The target is an acyl carrier protein from Paenibacillus, or possibly one domain of it: MEIDERIKPCITGIFRHRIEVDEQTNLLKVGVDSINFIRIVVALEEEFDIEIMDAAVKLDNFTSLPRIRSLIAGYLEQRGAGNE

The starting design is an antibody Fv, with residues numbered sequentially along each chain: VH: EVQLQESGPSLVKPSQTLSLTCSVTGDSSRREAWSWIRKFPGNKLEYMGYILYRGITDYHPSLKSRISITRDTSKNQHYLQLSSVTTEDTATYYCANLQDDYWGEGTLVTVSA VL: DIVLTQSPATLSVTPGDSVSLSCRASQSVGYSLHWYQQKSHESPRLLIKYASERMSGIPSRFSGSGSGTDFTLSINSVETEDFGMYFCQQSLQIPLTFGGGTKLEIK

Co-folded model of the target and the binder:
Amino acid sequence: MEIDERIKPCITGIFRHRIEVDEQTNLLKVGVDSINFIRIVVALEEEFDIEIMDAAVKLDNFTSLPRIRSLIAGYLEQRGAGNE
Amino acid sequence: EVQLQESGPSLVKPSQTLSLTCSVTGDSSRREAWSWIRKFPGNKLEYMGYILYRGITDYHPSLKSRISITRDTSKNQHYLQLSSVTTEDTATYYCANLQDDYWGEGTLVTVSA
Amino acid sequence: DIVLTQSPATLSVTPGDSVSLSCRASQSVGYSLHWYQQKSHESPRLLIKYASERMSGIPSRFSGSGSGTDFTLSINSVETEDFGMYFCQQSLQIPLTFGGGTKLEIK
């Protein structure tokens, strides 16, 4: 829920037109590609105050909401553990 | 605005390494991706690879064994090295940001004995 | 690699004519297809991104259409400044690839 509502604007914000992103959306079919996906990465890093690992900066990891959620959730879990 | 300029030798001998510099002026943020593209005689364009704001690179598979793209963020420069060149590498070389359509003027590199 | 085939290789037209340039991809690229203009001794200039999105400053006589494997750049009422090379380029997959170009020349 709340993480998704923060993720979605990071995806939709790179487009000039309104798109709908849900669990089933194939982002490649709505126009995410090898040129523009880096803008999604940067938006996510800024939104969540994280640095996504170099190895994870690949288009394949940004083709769906579930994939992005899984990636972001991993970083937020590490932050919570590290704050102790 | 962002401006890009290629520089380097215009003549390289076969088997040597072609080395070019792209100098970036204006607003260059950490969000940028910097590409190298070349145009062969006969107007054929080839994407060579890119370097991202954190130094992550991706290369055309056919060039992967011979290409290196690097950067110096303190100088706002990125560099192309292409080793073991042949006459088939004769081309005009461009640096570019394809995200926002910024291109350098291009520099002709001739590979000849 | 995704191969982009442009046709025709050359279009000879009189200013005022309307023309269409074709780009076909060897496999679907969705909407990730772009059109560049390159005049002699200049760098490429992006006209249309993502099949149909005209770049700022590009005259309205330029338009793009298509998706998947078949794409068209249309120029309504060609002007003398429009002569030059036109390339399509796909960005769905690495390596990024360009078409072989269409030369638009004066008849």

Every structure and every effect on binding described here is predicted by computation, and none has been measured.

The heavy-chain substitution R54I is predicted to bind much more weakly than the starting design. Arg54, in CDR-H2, forms salt bridges with the target's Glu45, Glu51 and Asp54, lies against Glu51, and hydrogen-bonds to the backbone of target Ile52. With isoleucine, the complex cannot be modelled reliably. A hydrocarbon side chain offers neither charge nor hydrogen bonds to this acidic cluster, which probably accounts for the loss.

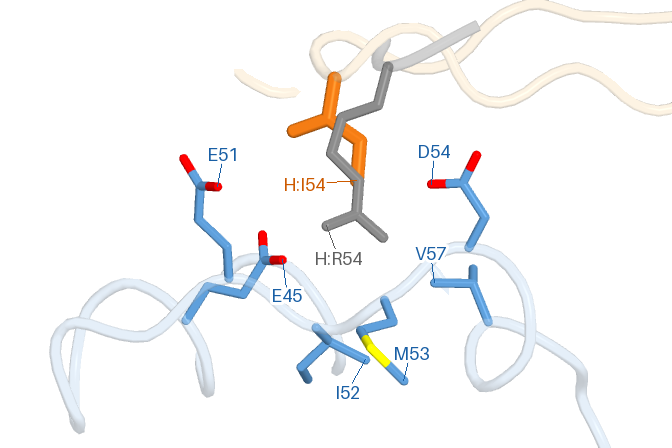
Heavy-chain R54I near Glu45, Glu51, Ile52 and Asp54, with the old side chain in gray, the new one in orange and target residues in blue. Throughout, dashed lines are the polar contacts of just the one model drawn; the text goes by what most predictions agree on, which may be fewer bonds.

With heavy-chain L52I, also in CDR-H2, predicted binding is essentially unchanged. Leucine and isoleucine both rest against Ile38 on a target helix, so this hydrophobic contact seems to tolerate either branching pattern. Leu52 is retained.

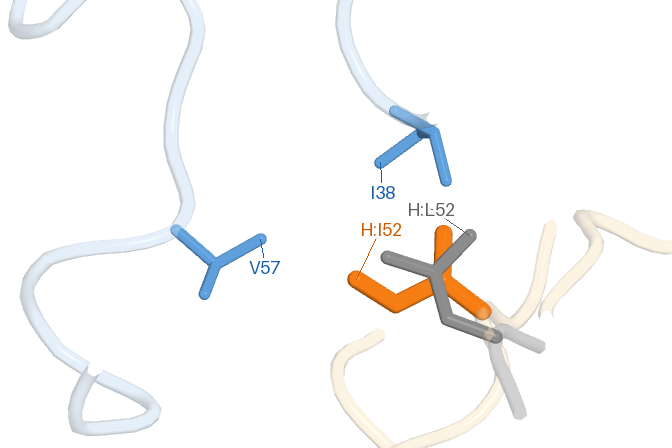
Heavy-chain L52I beside target Ile38 and Val57.

Light-chain L96Y is computed to be unfavorable. Leu96 of CDR-L3 meets the target's Ile35, as do light-chain Ser91 and heavy-chain Leu98 and Gln99. The tyrosine variant yields no dependable binding geometry. A rigid ring with a polar tip may be hard to fit into such crowded surroundings.

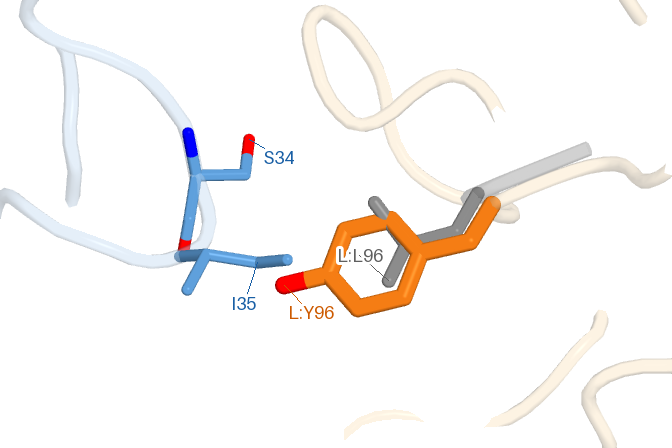
Light-chain L96Y with target Ser34 and Ile35.

Light-chain L92G, in the same loop, reduces predicted binding. Leu92 leans its side chain on target Leu28 and hydrogen-bonds through its backbone to target Ser34, whereas glycine only grazes the target's Asp33 and Leu59. Heavy-chain Tyr53 also loses contact with target Ile38. Heavy-chain Glu32 gains a salt bridge to target Arg39, and the light-chain Ser91 backbone gains a hydrogen bond to Ser34, but these apparently do not make up for the lost contacts.

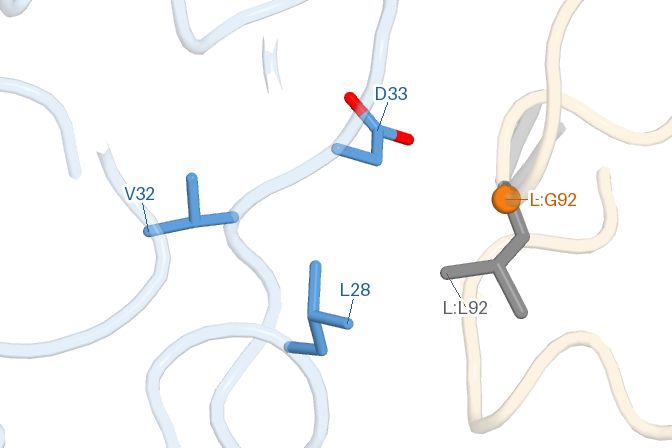
Light-chain L92G near target Leu28, Val32 and Asp33.

The design with heavy-chain R31K + light-chain I94A is predicted to bind more weakly. In CDR-H1, lysine reaches target Val42, where arginine has no consistent partner, and the neighboring Glu32 pairs with target Arg39. In CDR-L3, however, alanine retains little of isoleucine's contact with target Ser34, and light-chain Leu92 slips off target Leu28. Looser packing of CDR-L3 is a plausible cause, although the two substitutions are not separated here.

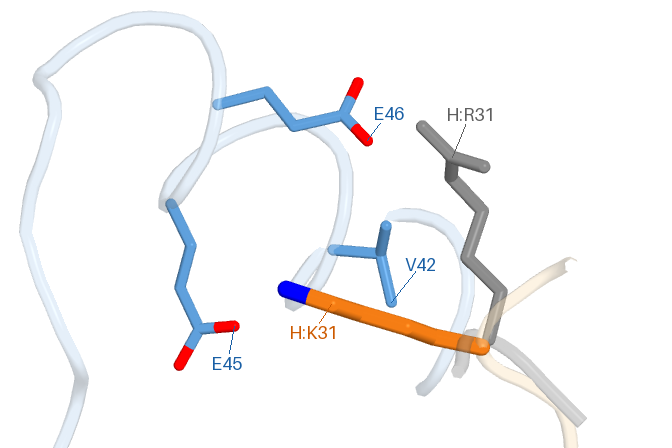
Heavy-chain R31K with target Val42, Glu45 and Glu46.

Light-chain I94L is computed to be favorable. Like isoleucine, leucine sits against target Ser34, but heavy-chain Tyr50 now hydrogen-bonds to that serine's backbone, and heavy-chain Glu32 forms its salt bridge with target Arg39. Leucine branches one carbon farther from the main chain, which may let both antibody chains settle more closely around Ser34. This becomes the best design so far, and Leu94 is carried forward.

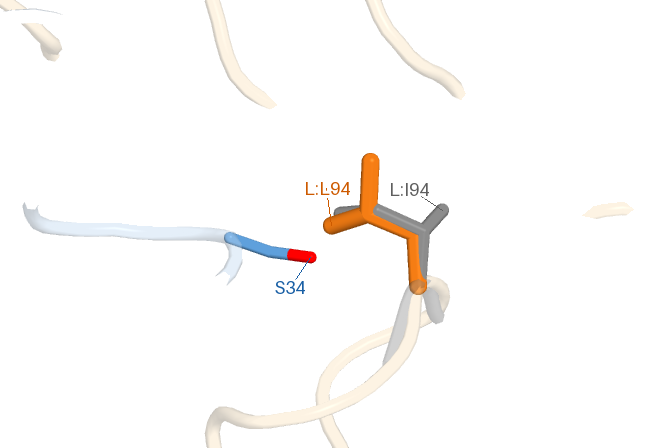
Light-chain I94L next to target Ser34.

Predicted binding is sharply reduced by light-chain L94V. Valine makes only glancing contact with target Ser34, and the hydrogen bond from heavy-chain Tyr50 disappears. The series suggests that both length and shape matter at this position: alanine and valine fall short of the serine, isoleucine reaches it, and only leucine is accompanied by the tyrosine's bond. Leu94 stays.

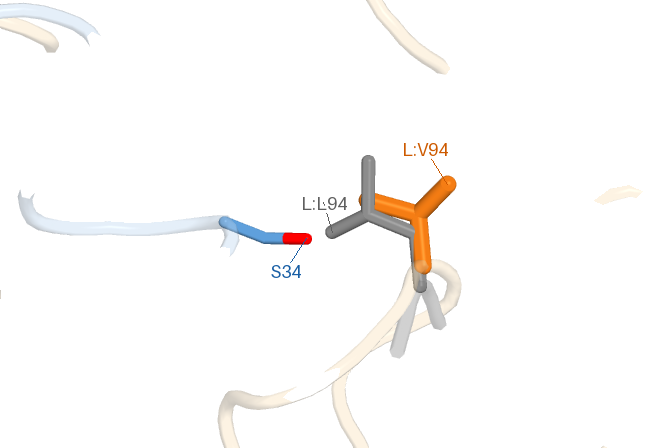
Light-chain L94V next to target Ser34.

Heavy-chain R30K makes no appreciable difference to predicted binding. This CDR-H1 arginine pairs with target Glu46 in the starting design, but in the best design so far it merely brushes target Arg39. Lysine finds no lasting contact. With so little at stake, exchanging one positive side chain for another seems to matter little, and Arg30 remains.

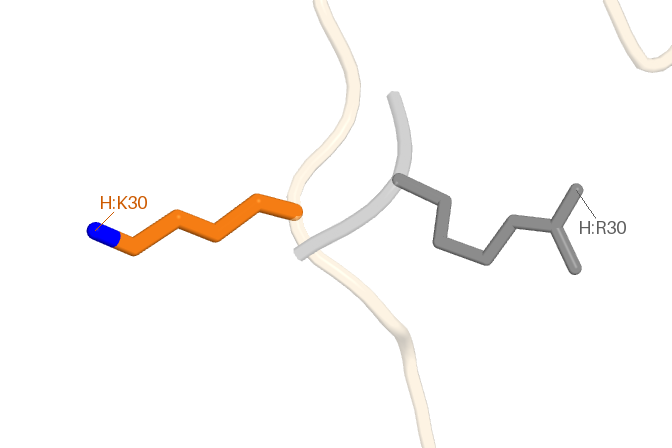
Heavy-chain R30K, with the old binder laid onto the new pose and no target residue close enough to be drawn.

Heavy-chain I56T + light-chain L92R is computed to be unfavorable. Ile56 of CDR-H2 covers the target's Asp54 and Val57; threonine stays against Asp54 and hydrogen-bonds to it, but gives up Val57. Light-chain Arg92 keeps the backbone bond to target Ser34 while losing target Leu28. Heavy-chain Tyr50 and Tyr53 lose their contacts with target Ser34 and Ile38, respectively, although heavy-chain Arg31 gains a salt bridge to target Glu46. The new polar interactions seem a poor exchange for hydrophobic packing, but either substitution could be responsible.

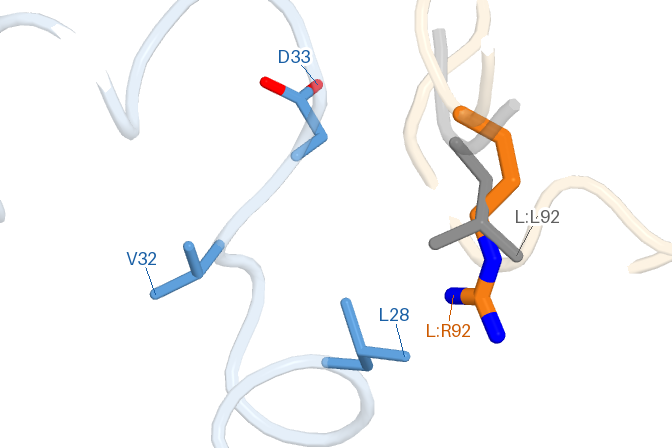
Light-chain L92R near target Leu28, Val32 and Asp33.

Light-chain Q93S leaves predicted binding about where it was. Glutamine and serine alike only skim target Ser34, which suggests that this side chain contributes less directly than the leucines flanking it in CDR-L3. The best design so far keeps Gln93.

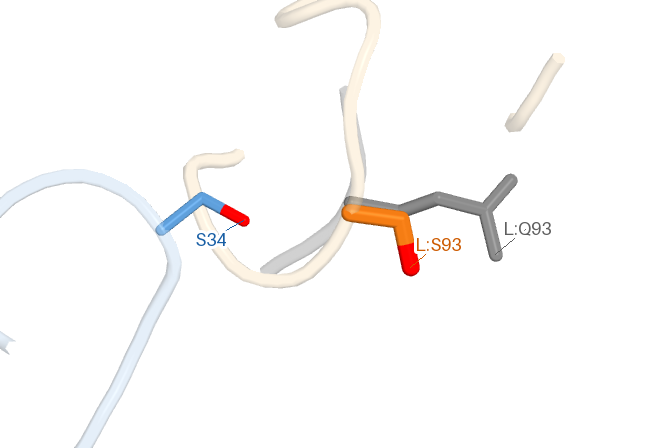
Light-chain Q93S beside target Ser34.

Combining heavy-chain I56E + light-chain S32K gives a design predicted to bind far more weakly. The original heavy-chain isoleucine contacts target Asp54 and Val57, while the serine, in CDR-L1, nestles against target Asp33 and hydrogen-bonds to it. No trustworthy complex emerges for the variant, so any explanation is tentative. Glutamate would bring negative charge close to Asp54. Lysine complements Asp33 in charge, but may be too long for a site already shared with light-chain Tyr50 and Ser91.

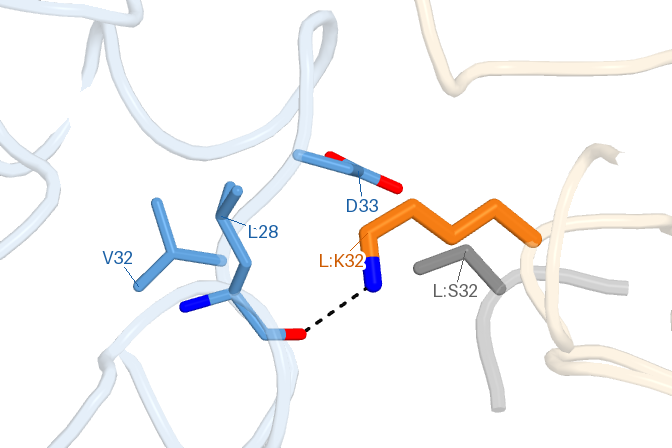
Light-chain S32K with target Leu28, Val32 and Asp33.

Heavy-chain Y50G + light-chain L92I is computed to be strongly unfavorable. Removing the tyrosine side chain from CDR-H2 removes its hydrogen bond to the backbone of target Ser34. Light-chain Ile92 keeps neither leucine's contact with target Leu28 nor its backbone bond, and lies only loosely near the target's Asp33, Ser34 and Leu59. Heavy-chain Leu98 also parts from target Ile35. The grip around Ser34 and Ile35 thus appears to loosen on both sides, with each substitution's share unknown.

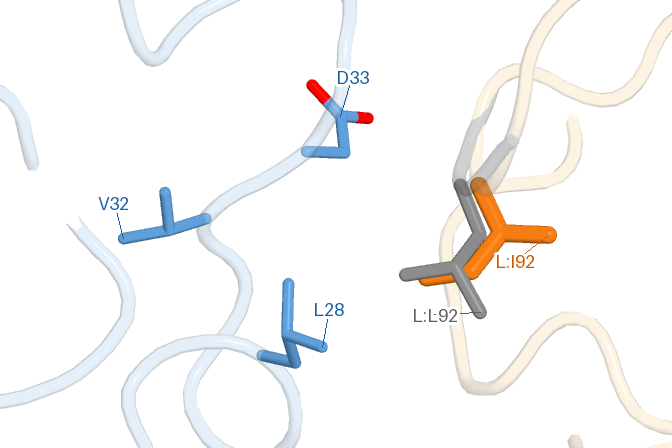
Light-chain L92I near target Leu28, Val32 and Asp33.

For heavy-chain R31K + light-chain Q93S, predicted binding is improved. The substituted residues' own contacts do not explain this: heavy-chain position 31 has no stable partner before or after, and light-chain position 93 remains at the fringe of target Ser34. Nearby, however, the backbone of heavy-chain Arg30 now hydrogen-bonds to target Arg39, and heavy-chain Glu32 meets target Val42, hinting at a small adjustment of CDR-H1. Since Q93S alone has no clear effect, the gain may come from the lysine or may require the pair. Both are carried forward in the best design so far.

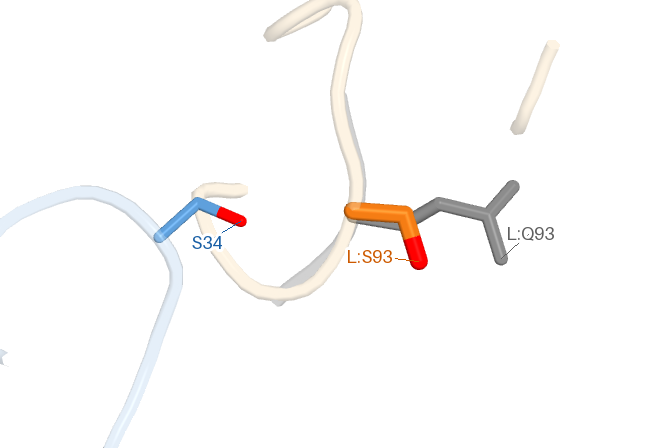
Light-chain Q93S and the neighboring target residue Ser34.

On this background, heavy-chain R54I again greatly reduces predicted binding. This time the complex can be modelled, and isoleucine lies against target Val57, with the salt bridges to Glu45, Glu51 and Asp54 and the bond to the Ile52 backbone all gone. Heavy-chain Arg30 loses its bond to target Arg39, and heavy-chain Glu32 leaves target Ile38 and Val42. New contacts from heavy-chain Lys31 to target Val42, and from heavy-chain Gln99 to the target's Ile35 backbone, do not compensate. The same result on two backgrounds points to Arg54 as an anchor, and it stays.

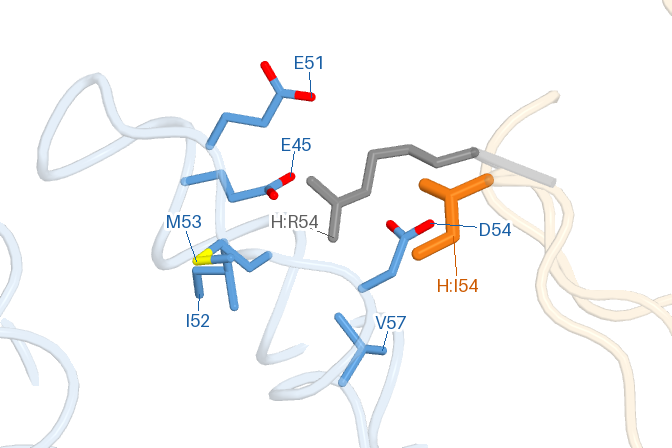
Heavy-chain R54I among target Glu45, Glu51, Ile52, Asp54 and Val57.

The light-chain pair L92R + L96G is predicted to bind much more weakly. Here Arg92 does reach target Leu28, but it lacks the backbone bond to target Ser34, while the neighboring Ser91 gains one. Glycine at position 96 gives up the contact with target Ile35, probably leaving a gap. In the heavy chain, Arg30, Glu32 and Arg54 lose their bond or packing with target Arg39, Val42 and Glu51, respectively. Neither substitution is isolated, but together with the tyrosine result this suggests that position 96 suits a medium-sized aliphatic side chain.

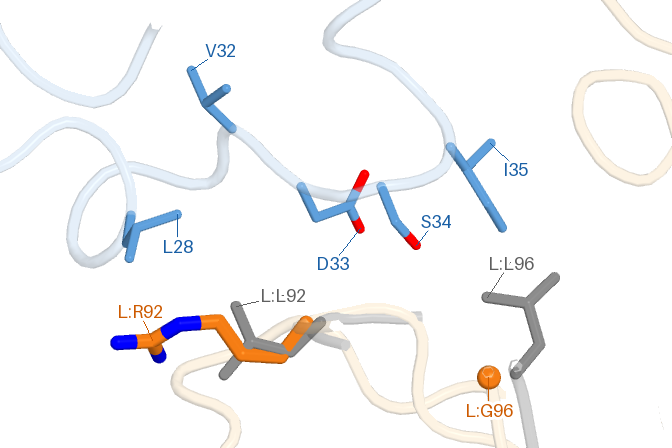
Light-chain L92R + L96G with target Leu28, Asp33, Ser34 and Ile35.

Heavy-chain L52I, now made in the best design so far, is computed to be roughly neutral. Isoleucine preserves the contact with target Ile38, which heavy-chain Tyr50 also joins, while heavy-chain Glu32 moves off target Val42. The position again appears to accept either isomer, and leucine is kept.

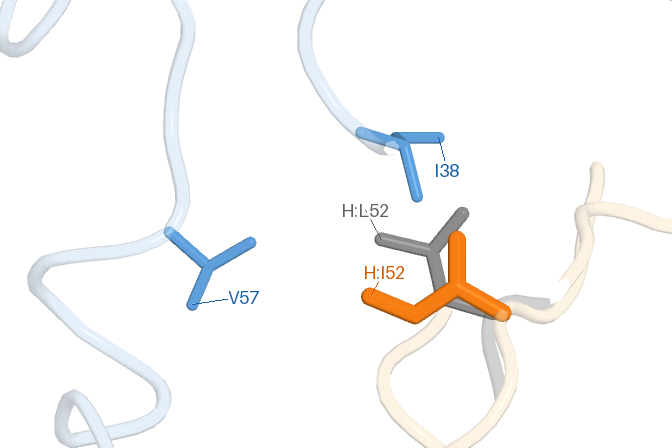
Heavy-chain L52I beside target Ile38 and Val57.

With heavy-chain Q99Y + light-chain E53N, predicted binding is reduced. Gln99 of CDR-H3 lies against target Ile35 and Arg39. Tyrosine keeps those contacts, adds target Asn36 and hydrogen-bonds to the backbone of target Ile14. Glu53 of CDR-L2 pairs with target Arg16 in the starting design, but has no persistent contact at this stage, and neither does asparagine. Meanwhile, heavy-chain Arg30 and Glu32 lose their recently gained contacts with target Arg39 and Val42. The larger ring may disturb CDR-H1, or the lost negative charge may matter at a distance. A richer set of local contacts does not guarantee a better prediction.

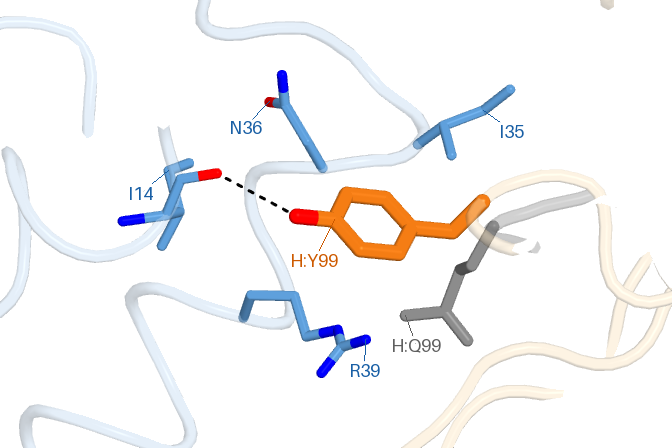
Heavy-chain Q99Y with target Ile14, Ile35, Asn36 and Arg39.

Light-chain G30Y is predicted to bind more tightly. The CDR-L1 glycine makes no sustained contact, whereas tyrosine extends to the target's Leu28 and Lys29. An aromatic ring can cover both a leucine and the hydrocarbon stem of a lysine, so the gain likely comes from enlarging the hydrophobic patch already used by light-chain Leu92. Close packing against target Asp33 also passes from light-chain Ser32 to Ser91. Tyr30 is kept.

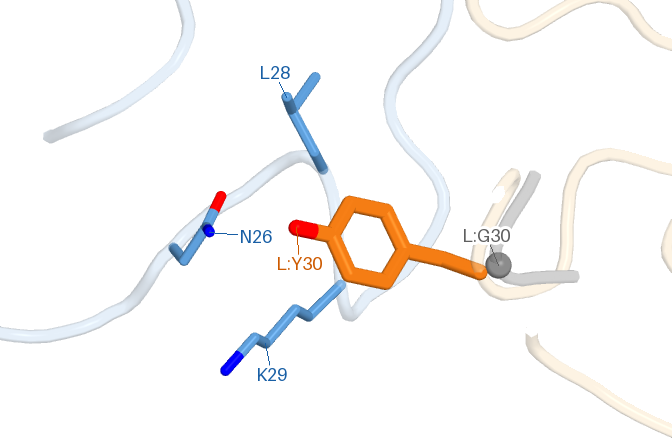
Light-chain G30Y with target Asn26, Leu28 and Lys29.

This design is the best overall. It carries heavy-chain R31K and light-chain G30Y + Q93S + I94L, and is predicted to bind much more tightly than the starting design, with a confidently modelled interface.

Its sequence is: VH: EVQLQESGPSLVKPSQTLSLTCSVTGDSSRKEAWSWIRKFPGNKLEYMGYILYRGITDYHPSLKSRISITRDTSKNQHYLQLSSVTTEDTATYYCANLQDDYWGEGTLVTVSA VL: DIVLTQSPATLSVTPGDSVSLSCRASQSVYYSLHWYQQKSHESPRLLIKYASERMSGIPSRFSGSGSGTDFTLSINSVETEDFGMYFCQQSLSLPLTFGGGTKLEIK

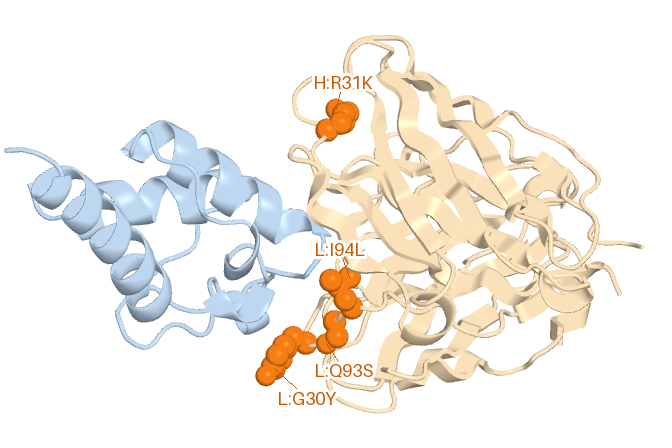
The final complex, with the target in pale blue, the binder in pale orange and the side chains that differ from the start as orange spheres.

For this target, the predictions favor arginine at heavy-chain position 54, facing the acidic cluster of Glu45, Glu51 and Asp54. They also favor close aliphatic packing by CDR-L3: Leu92 against target Leu28, Leu94 against Ser34 and Leu96 against Ile35. Tyrosine at light-chain position 30 extends that surface to target Lys29. Along the target's Ile38 and Val42, heavy-chain Tyr53 and either leucine or isoleucine at position 52 supply hydrophobic contact, with heavy-chain Ile56 covering target Val57.

The modelled polar contacts come from light-chain Tyr50 and Ser91 at target Asp33, heavy-chain Tyr50 at the Ser34 backbone, and heavy-chain Glu32 and Asp100 at target Arg39. Lys31 in the heavy chain and Ser93 in the light chain are favored as a pair, while heavy-chain position 30 tolerates lysine in the one background tested.

The predictions argue against putting isoleucine in place of the anchoring arginine, shortening the CDR-L3 leucines, or placing tyrosine at light-chain position 96. On the weaker evidence of combined substitutions, they also discourage polar or acidic residues at heavy-chain position 56, lysine at light-chain position 32, arginine or isoleucine at light-chain position 92, removal of the heavy-chain Tyr50 side chain, and heavy-chain Tyr99 together with light-chain Asn53.